Mutating a minibinder against a DUF6036 family nucleotidyltransferase

The target is a DUF6036 family nucleotidyltransferase from an unclassified Pelagicoccus.

Target sequence: MTSDILESIQAAFDKEGTRFIVVGGLATIAHGYLRATTDIDIVIDLVPESIERAFAALESIGYKPHLPITAKAFSNPETRHSWATEKNMTVLQFWSEKYPVIAIDLFVEAPFDFRKEWETAYKQSLTTKASPIHFVSLASLIAMKEKAGRPQDLADLEHLRSIQEQIEPK

Starting binder: MSELERILREARKRAFKRTYKRFTGSPPTEEELKDIDFDGLEGIEDKFLDLMSPFIDSEEDREYVRSPFRRLFARLLRAMLRRLLQ

Predicted starting complex, target first:
Amino acid sequence: MTSDILESIQAAFDKEGTRFIVVGGLATIAHGYLRATTDIDIVIDLVPESIERAFAALESIGYKPHLPITAKAFSNPETRHSWATEKNMTVLQFWSEKYPVIAIDLFVEAPFDFRKEWETAYKQSLTTKASPIHFVSLASLIAMKEKAGRPQDLADLEHLRSIQEQIEPK
Amino acid sequence: MSELERILREARKRAFKRTYKRFTGSPPTEEELKDIDFDGLEGIEDKFLDLMSPFIDSEEDREYVRSPFRRLFARLLRAMLRRLLQ
């Protein structure tokens, strides 16, 4: 169950003392467009200490990268940039033998200022045992999908813009 | 070329592209696909591992990637064949 895995991620990140923001399909659902998604897309604060803690958190719940990339290698911003530009790599995918259908996608480069976005994130509490899940704000989600422009992003944008219009301030 | 052979080639190519996307988050470019022979299964795995070369420094690293590639590619190939042969 995707919500169970998301709760496990949050509990593991709480234990390691680090943070993540949910983006992509689950954030689309959180803002009110219900559609199928199988991936959990996350952004973290891309500093070495946070990266090491995030890798440890994911490993503690049985999630390993598909590629032999260590937290140390991932911590080097020039290396991450070369992956993004030379291989068009947008995420490092983590997968679990226990939950092989549901991958966790960790963004290789920051799509927003993490600390600023943390303050404006849309929060939901799934359990009293862990901190609230932080989802990217609707405005930032729309901006990210506009920049990406893939077919699923364009489909999502139609609905998200409609939702944004209905929330519009007076 | 028979219609079945065309379907099999297309299924292999689609499964490869989806497998690559599951590993990296993005589909491969047409240039990356250019030299891959999808008429059979031979060489597809080694071509995939070659495309992962920025992440793979040793035979141990290649072995790390080989098993999850085989499992995922085989599963996606079977699913794609069922869809295309209906």

All structures and binding outcomes here are computed predictions, and none is measured.

1. Binder Leu51 to His. Leu51, in helix 3, has no steady contact with the target. The mutation leaves the predicted interaction about the same, so the starting binder remains the reference, the best design so far. The mutant's pose is too uncertain to assign contacts to His51.

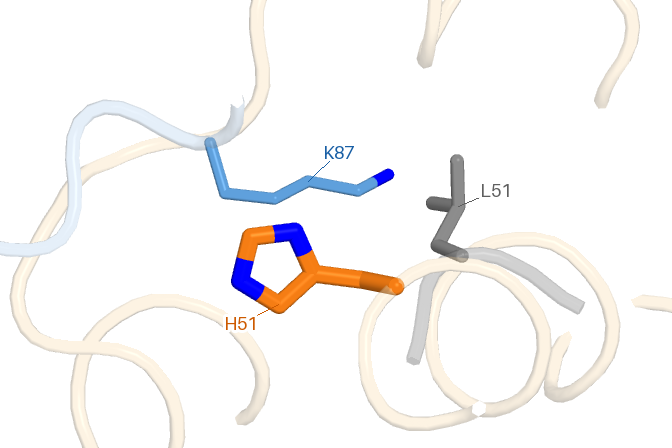
Leu51 to His, overlaid on the reference pose near target Lys87, with the old side chain gray, the new one orange and the target blue. Here and below, any dashes link polar atoms that lie close in one sampled model; the text goes by what most predictions agree on, which may be fewer bonds.

2. Binder Phe55 to Met. Phe55, in helix 3, rests against target Leu67, Ile69, Trp83 and Met89. The mutant is predicted to bind on par with the reference and is not kept. Met55 retains Trp83 and Met89, loses Leu67 and Ile69, and adds Lys87. Binder Ser53 gains a backbone hydrogen bond to target Lys87, and binder Ile56 meets target Pro68. These gains may offset the lost ring.

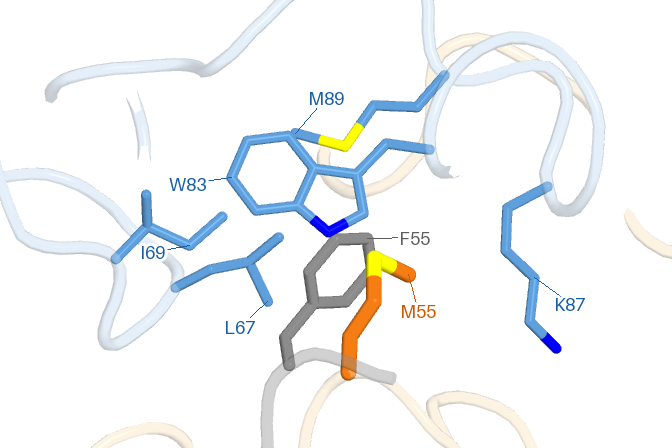
Phe55 to Met, with target Leu67, Ile69, Trp83, Lys87 and Met89.

3. Binder Ile44 to Gln. Ile44, in helix 3, makes no lasting target contact. Predicted affinity falls, and the reference stands. No reliable pose emerges, so contacts cannot explain the loss; a polar amide may support the binder's own fold less well than isoleucine.

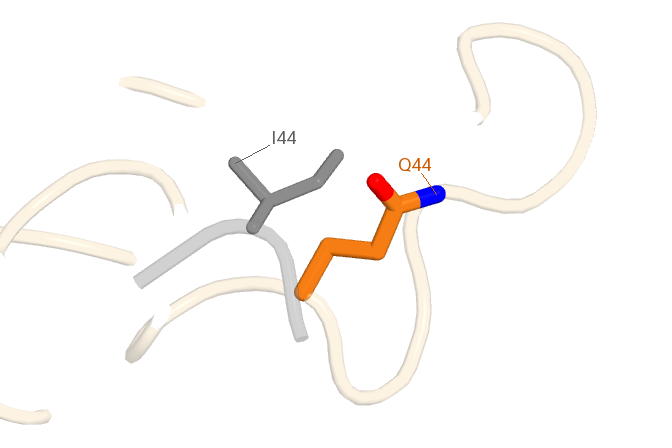
Ile44 to Gln, overlaid on the reference pose, with no target residue close enough to draw.

4. Binder Arg71 to Ala. Arg71, in helix 4, only grazes target Trp95, Glu97 and Pro100. The mutation seems to leave predicted complex formation unaffected and is set aside. Ala71 still brushes Trp95 and Pro100, while binder Arg22 loses its hydrogen bond to target Gln93. Neither that bond nor the long side chain at 71 appears essential.

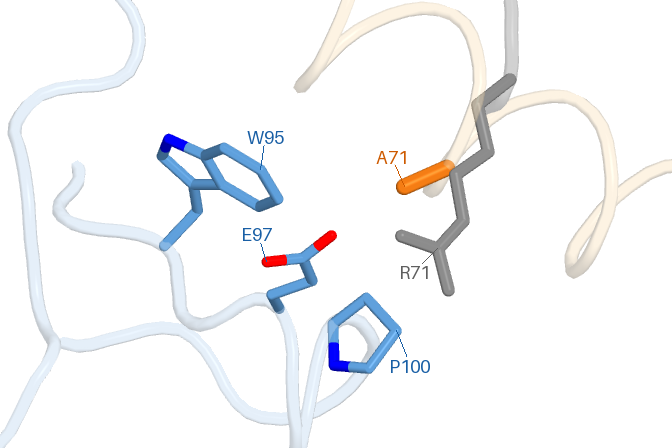
Arg71 to Ala, with target Trp95, Glu97 and Pro100.

5. Binder Phe23 to Asn. Phe23, in helix 1, lies against target His66 and Leu67. The mutant behaves as a compromised binder in the prediction and is dropped. Its placement is uncertain, but a small polar amide is probably a poor substitute for a ring covering this loop.

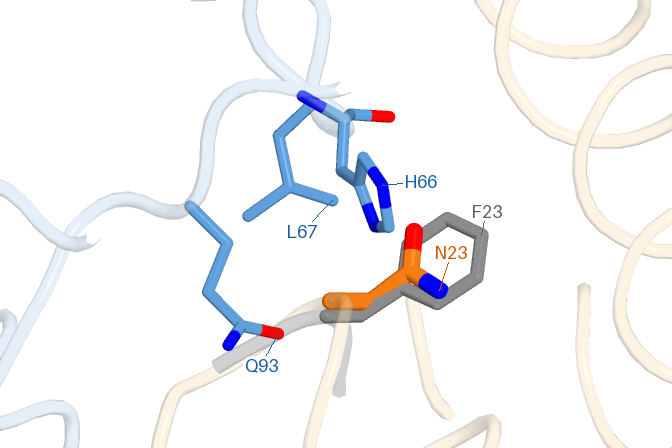
Phe23 to Asn, with target His66, Leu67 and Gln93.

6. Binder Arg71 to Trp. The arginine sits at the fringe of target Trp95, Glu97 and Pro100. The mutation weakens the predicted interaction and is not kept. No dependable pose results. Since alanine is tolerated here, the likelier problem is fitting a bulky, rigid indole, rather than losing the charge.

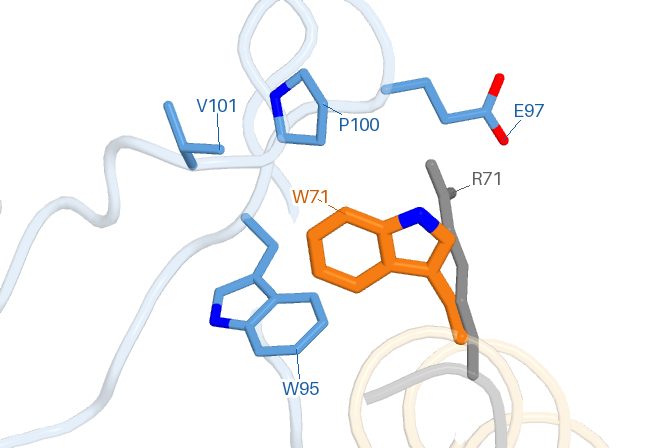
Arg71 to Trp, with target Trp95, Glu97, Pro100 and Val101.

7. Binder Arg22 to His. Arg22, in helix 1, hydrogen bonds to target Gln93. The mutant is predicted to be inferior to the reference, which stays. Its pose is unresolved. Histidine has less reach and little charge, but mutant 4 loses the Gln93 bond without penalty, so that bond alone is unlikely to explain this result.

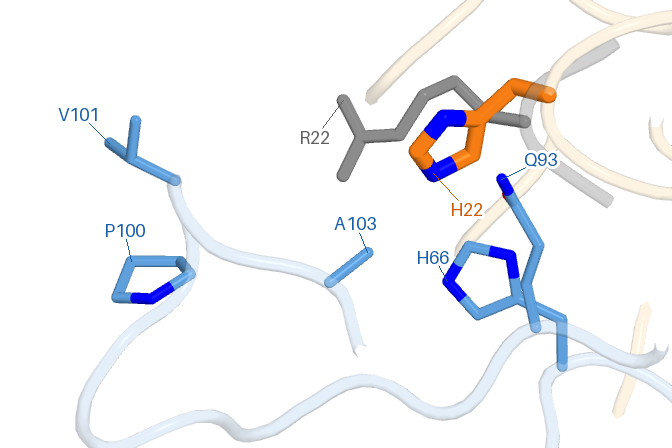
Arg22 to His, with target His66, Gln93, Pro100, Val101 and Ala103.

8. Binder Pro68 to Arg. This proline, in helix 4, contacts target Trp95. Predicted affinity rises, and the mutant becomes the reference. Arg68 keeps the Trp95 contact. Binder Tyr64 gives up target Leu67 and hydrogen bonds to Trp95, while the backbones of binder Thr24 and Gly25 form hydrogen bonds with target Thr90. Arginine suits an aromatic face, and removing proline may relax the helix and let the binder seat better.

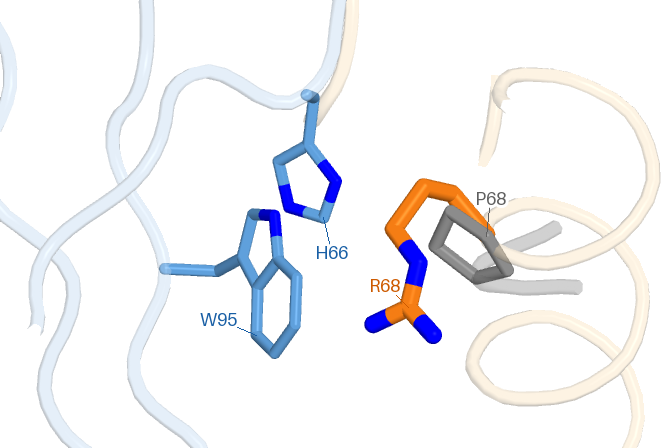
Binder Pro68 to Arg, with target His66 and Trp95.

9. Binder Thr24 to Leu. Thr24, at the end of helix 1, makes a backbone-to-backbone hydrogen bond with target Thr90. The mutation strongly favors complex formation in the model and is carried into the new reference. Leu24 preserves that bond and adds packing against target Lys87 and Met89. Its longer, nonpolar side chain probably covers the methionine and the hydrocarbon stem of the lysine in a way threonine cannot.

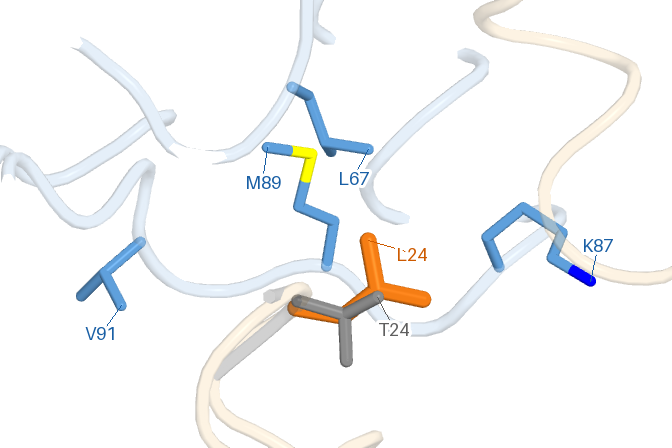
Thr24 to Leu, with target Leu67, Lys87, Met89 and Val91.

10. Binder Pro54 to Asp. Pro54, in helix 3, leans on target Lys87. The mutant is modelled as an equivalent binder and is not adopted. Asp54 hardly reaches Lys87, which also loses its packing with binder Leu24 and its salt bridge with binder Glu32. An acid near a lysine does not guarantee an ion pair, and these Lys87 contacts seem dispensable here.

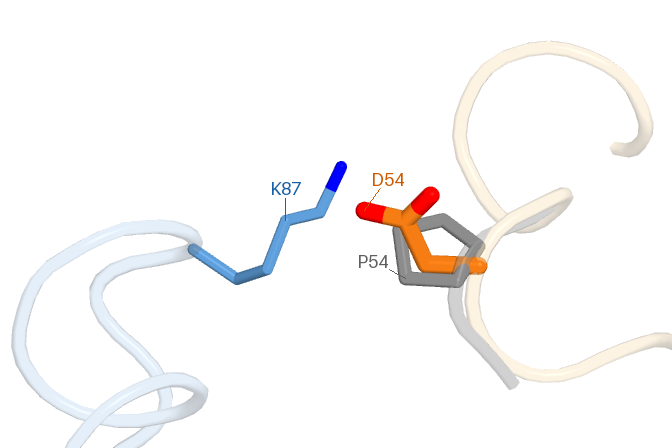
Pro54 to Asp, with target Lys87.

11. Binder Lys21 to Arg. Lys21, in helix 1, sits near the like charge of target Arg150. The predicted interaction is essentially unchanged, as is the reference. Arg21 has no steady target contact. The swap keeps the positive charge and gains no partner, which may explain why it matters little.

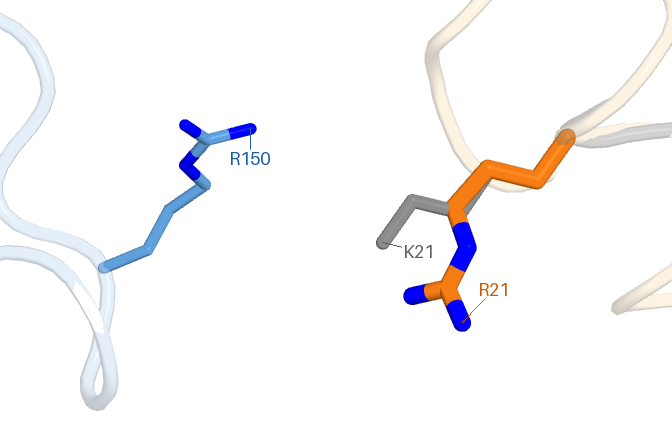
Lys21 to Arg, with target Arg150.

12. Binder Tyr20 to Trp. Tyr20, in helix 1, just skims target Lys87. The mutant is expected to bind less well than the reference and is discarded. Trp20 holds no target contact, and binder Leu24 loses Lys87. Binder Tyr64 and Arg68 leave target Trp95 for Leu67 and His66, respectively, while binder Arg71 moves onto Trp95. The larger ring may nudge the whole interface into a poorer fit.

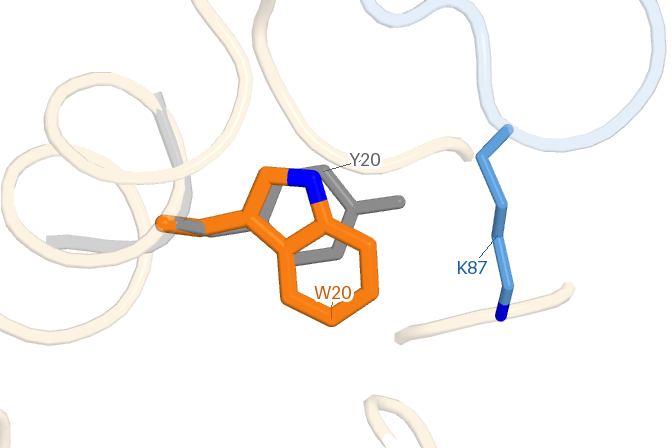
Tyr20 to Trp, with target Lys87.

13. Binder Ala79 to Glu. Ala79, in helix 4, has no stable target contact. Predicted affinity stays about level, and the mutation is not kept. Glu79 also finds no partner, presumably leaving its charge in solvent. Binder Pro54 loses target Lys87 at no evident cost.

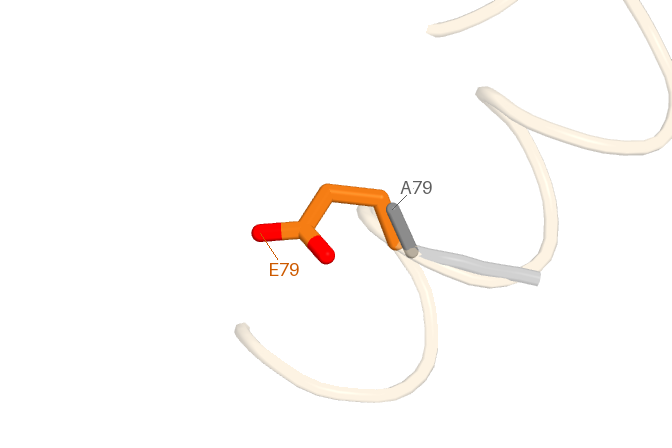
Ala79 to Glu, with no target residue close enough to draw.

14. Binder Ala74 to Ser. Ala74, also in helix 4, does not steadily touch the target. The mutation has little effect on predicted complex formation, so the reference holds. Ser74 makes no contact either, and a small hydroxyl away from the interface probably changes little.

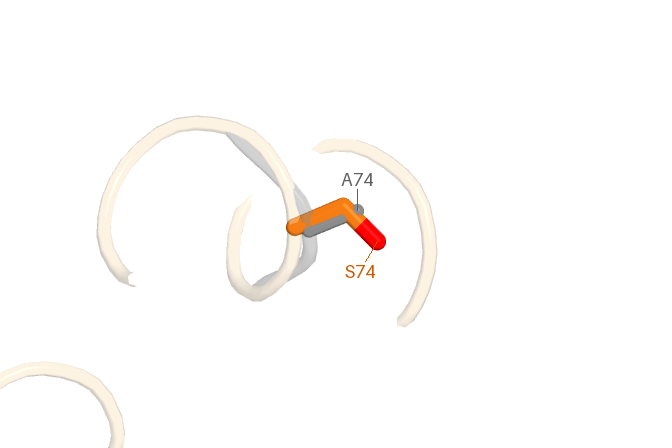
Ala74 to Ser, with no target residue close enough to draw.

15. Binder Phe55 to Leu. In the current reference, Phe55 spans target Leu67, Ile69, Trp83, Lys87 and Met89. The mutant is predicted to be a severely compromised binder and is rejected. Leu55 reaches only Trp83, and binder Pro54 loses target Lys87. Methionine is tolerated in mutant 2, though on an earlier background, so reach may matter more than aromaticity: short, branched leucine leaves most of the patch uncovered.

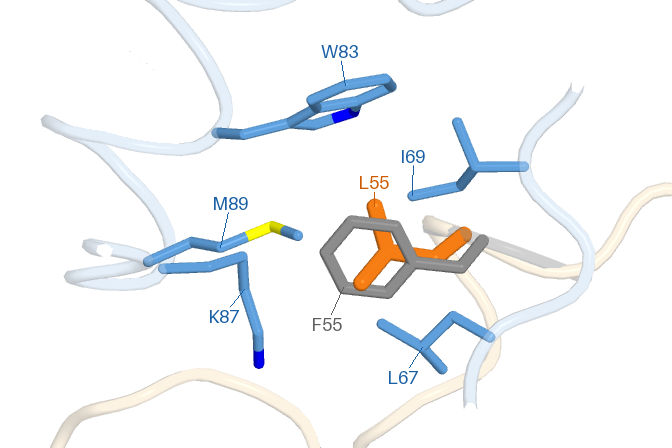
Phe55 to Leu, with target Leu67, Ile69, Trp83, Lys87 and Met89.

16. Binder Leu76 to Asp. Leu76, in helix 4, makes no persistent target contact. The mutation strengthens the predicted interaction and joins the reference. Asp76 does not engage the target either. Binder Leu72 gains packing on target His66, while binder Arg22 and Pro54 lose theirs on target Gln93 and Lys87. The effect looks indirect, perhaps a shift of helix 4, and the contacts do not settle its cause.

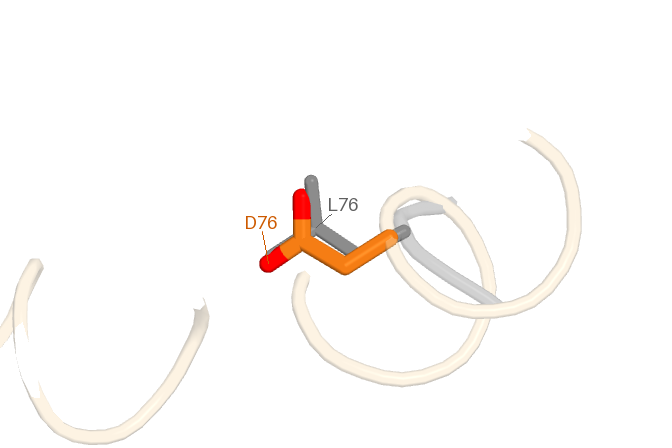
Leu76 to Asp, with no target residue close enough to draw.

The best design is mutant 16, which carries Thr24 to Leu, Pro68 to Arg and Leu76 to Asp. It is predicted to bind far better than the start, with a confidently modelled interface.

Final binder: MSELERILREARKRAFKRTYKRFLGSPPTEEELKDIDFDGLEGIEDKFLDLMSPFIDSEEDREYVRSRFRRLFARDLRAMLRRLLQ

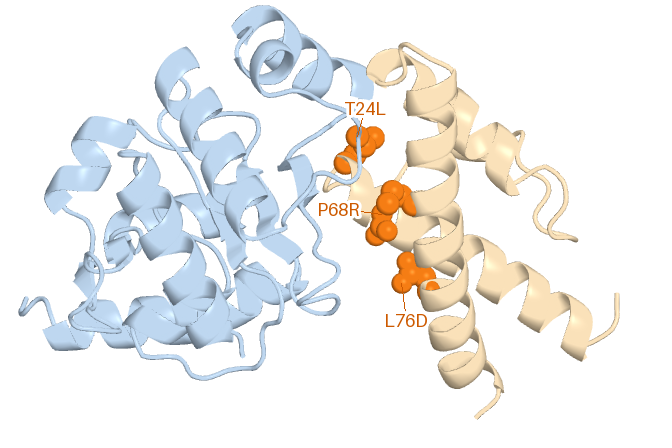
The final complex, with the target pale blue, the binder pale orange and the mutated side chains as orange spheres.

The predictions favor broad nonpolar coverage of target Leu67, Ile69, Trp83 and Met89. Binder position 55 needs a far-reaching hydrophobic side chain, phenylalanine or possibly methionine. Phe23 covers target His66 and Leu67, and leucine at binder position 24, the largest single gain, covers Met89 and Lys87. Beside it, the backbone of binder residues 24 and 25 bonds to target Thr90, and binder Ser26 to the backbone of target Asn88.

On helix 4, the predictions favor arginine over proline at binder position 68, where it lies on target Trp95 and, in the final design, hydrogen bonds to His66. Binder Tyr64 bonds to target Trp95 and the Pro65 backbone, and joins binder Asp61 and Val65 around target Pro68. Aspartate is preferred to leucine at binder position 76, for unclear reasons. On the binder, the predictions argue against leucine at 55, asparagine at 23, histidine at 22, glutamine at 44, and tryptophan at the fringe positions 20 and 71.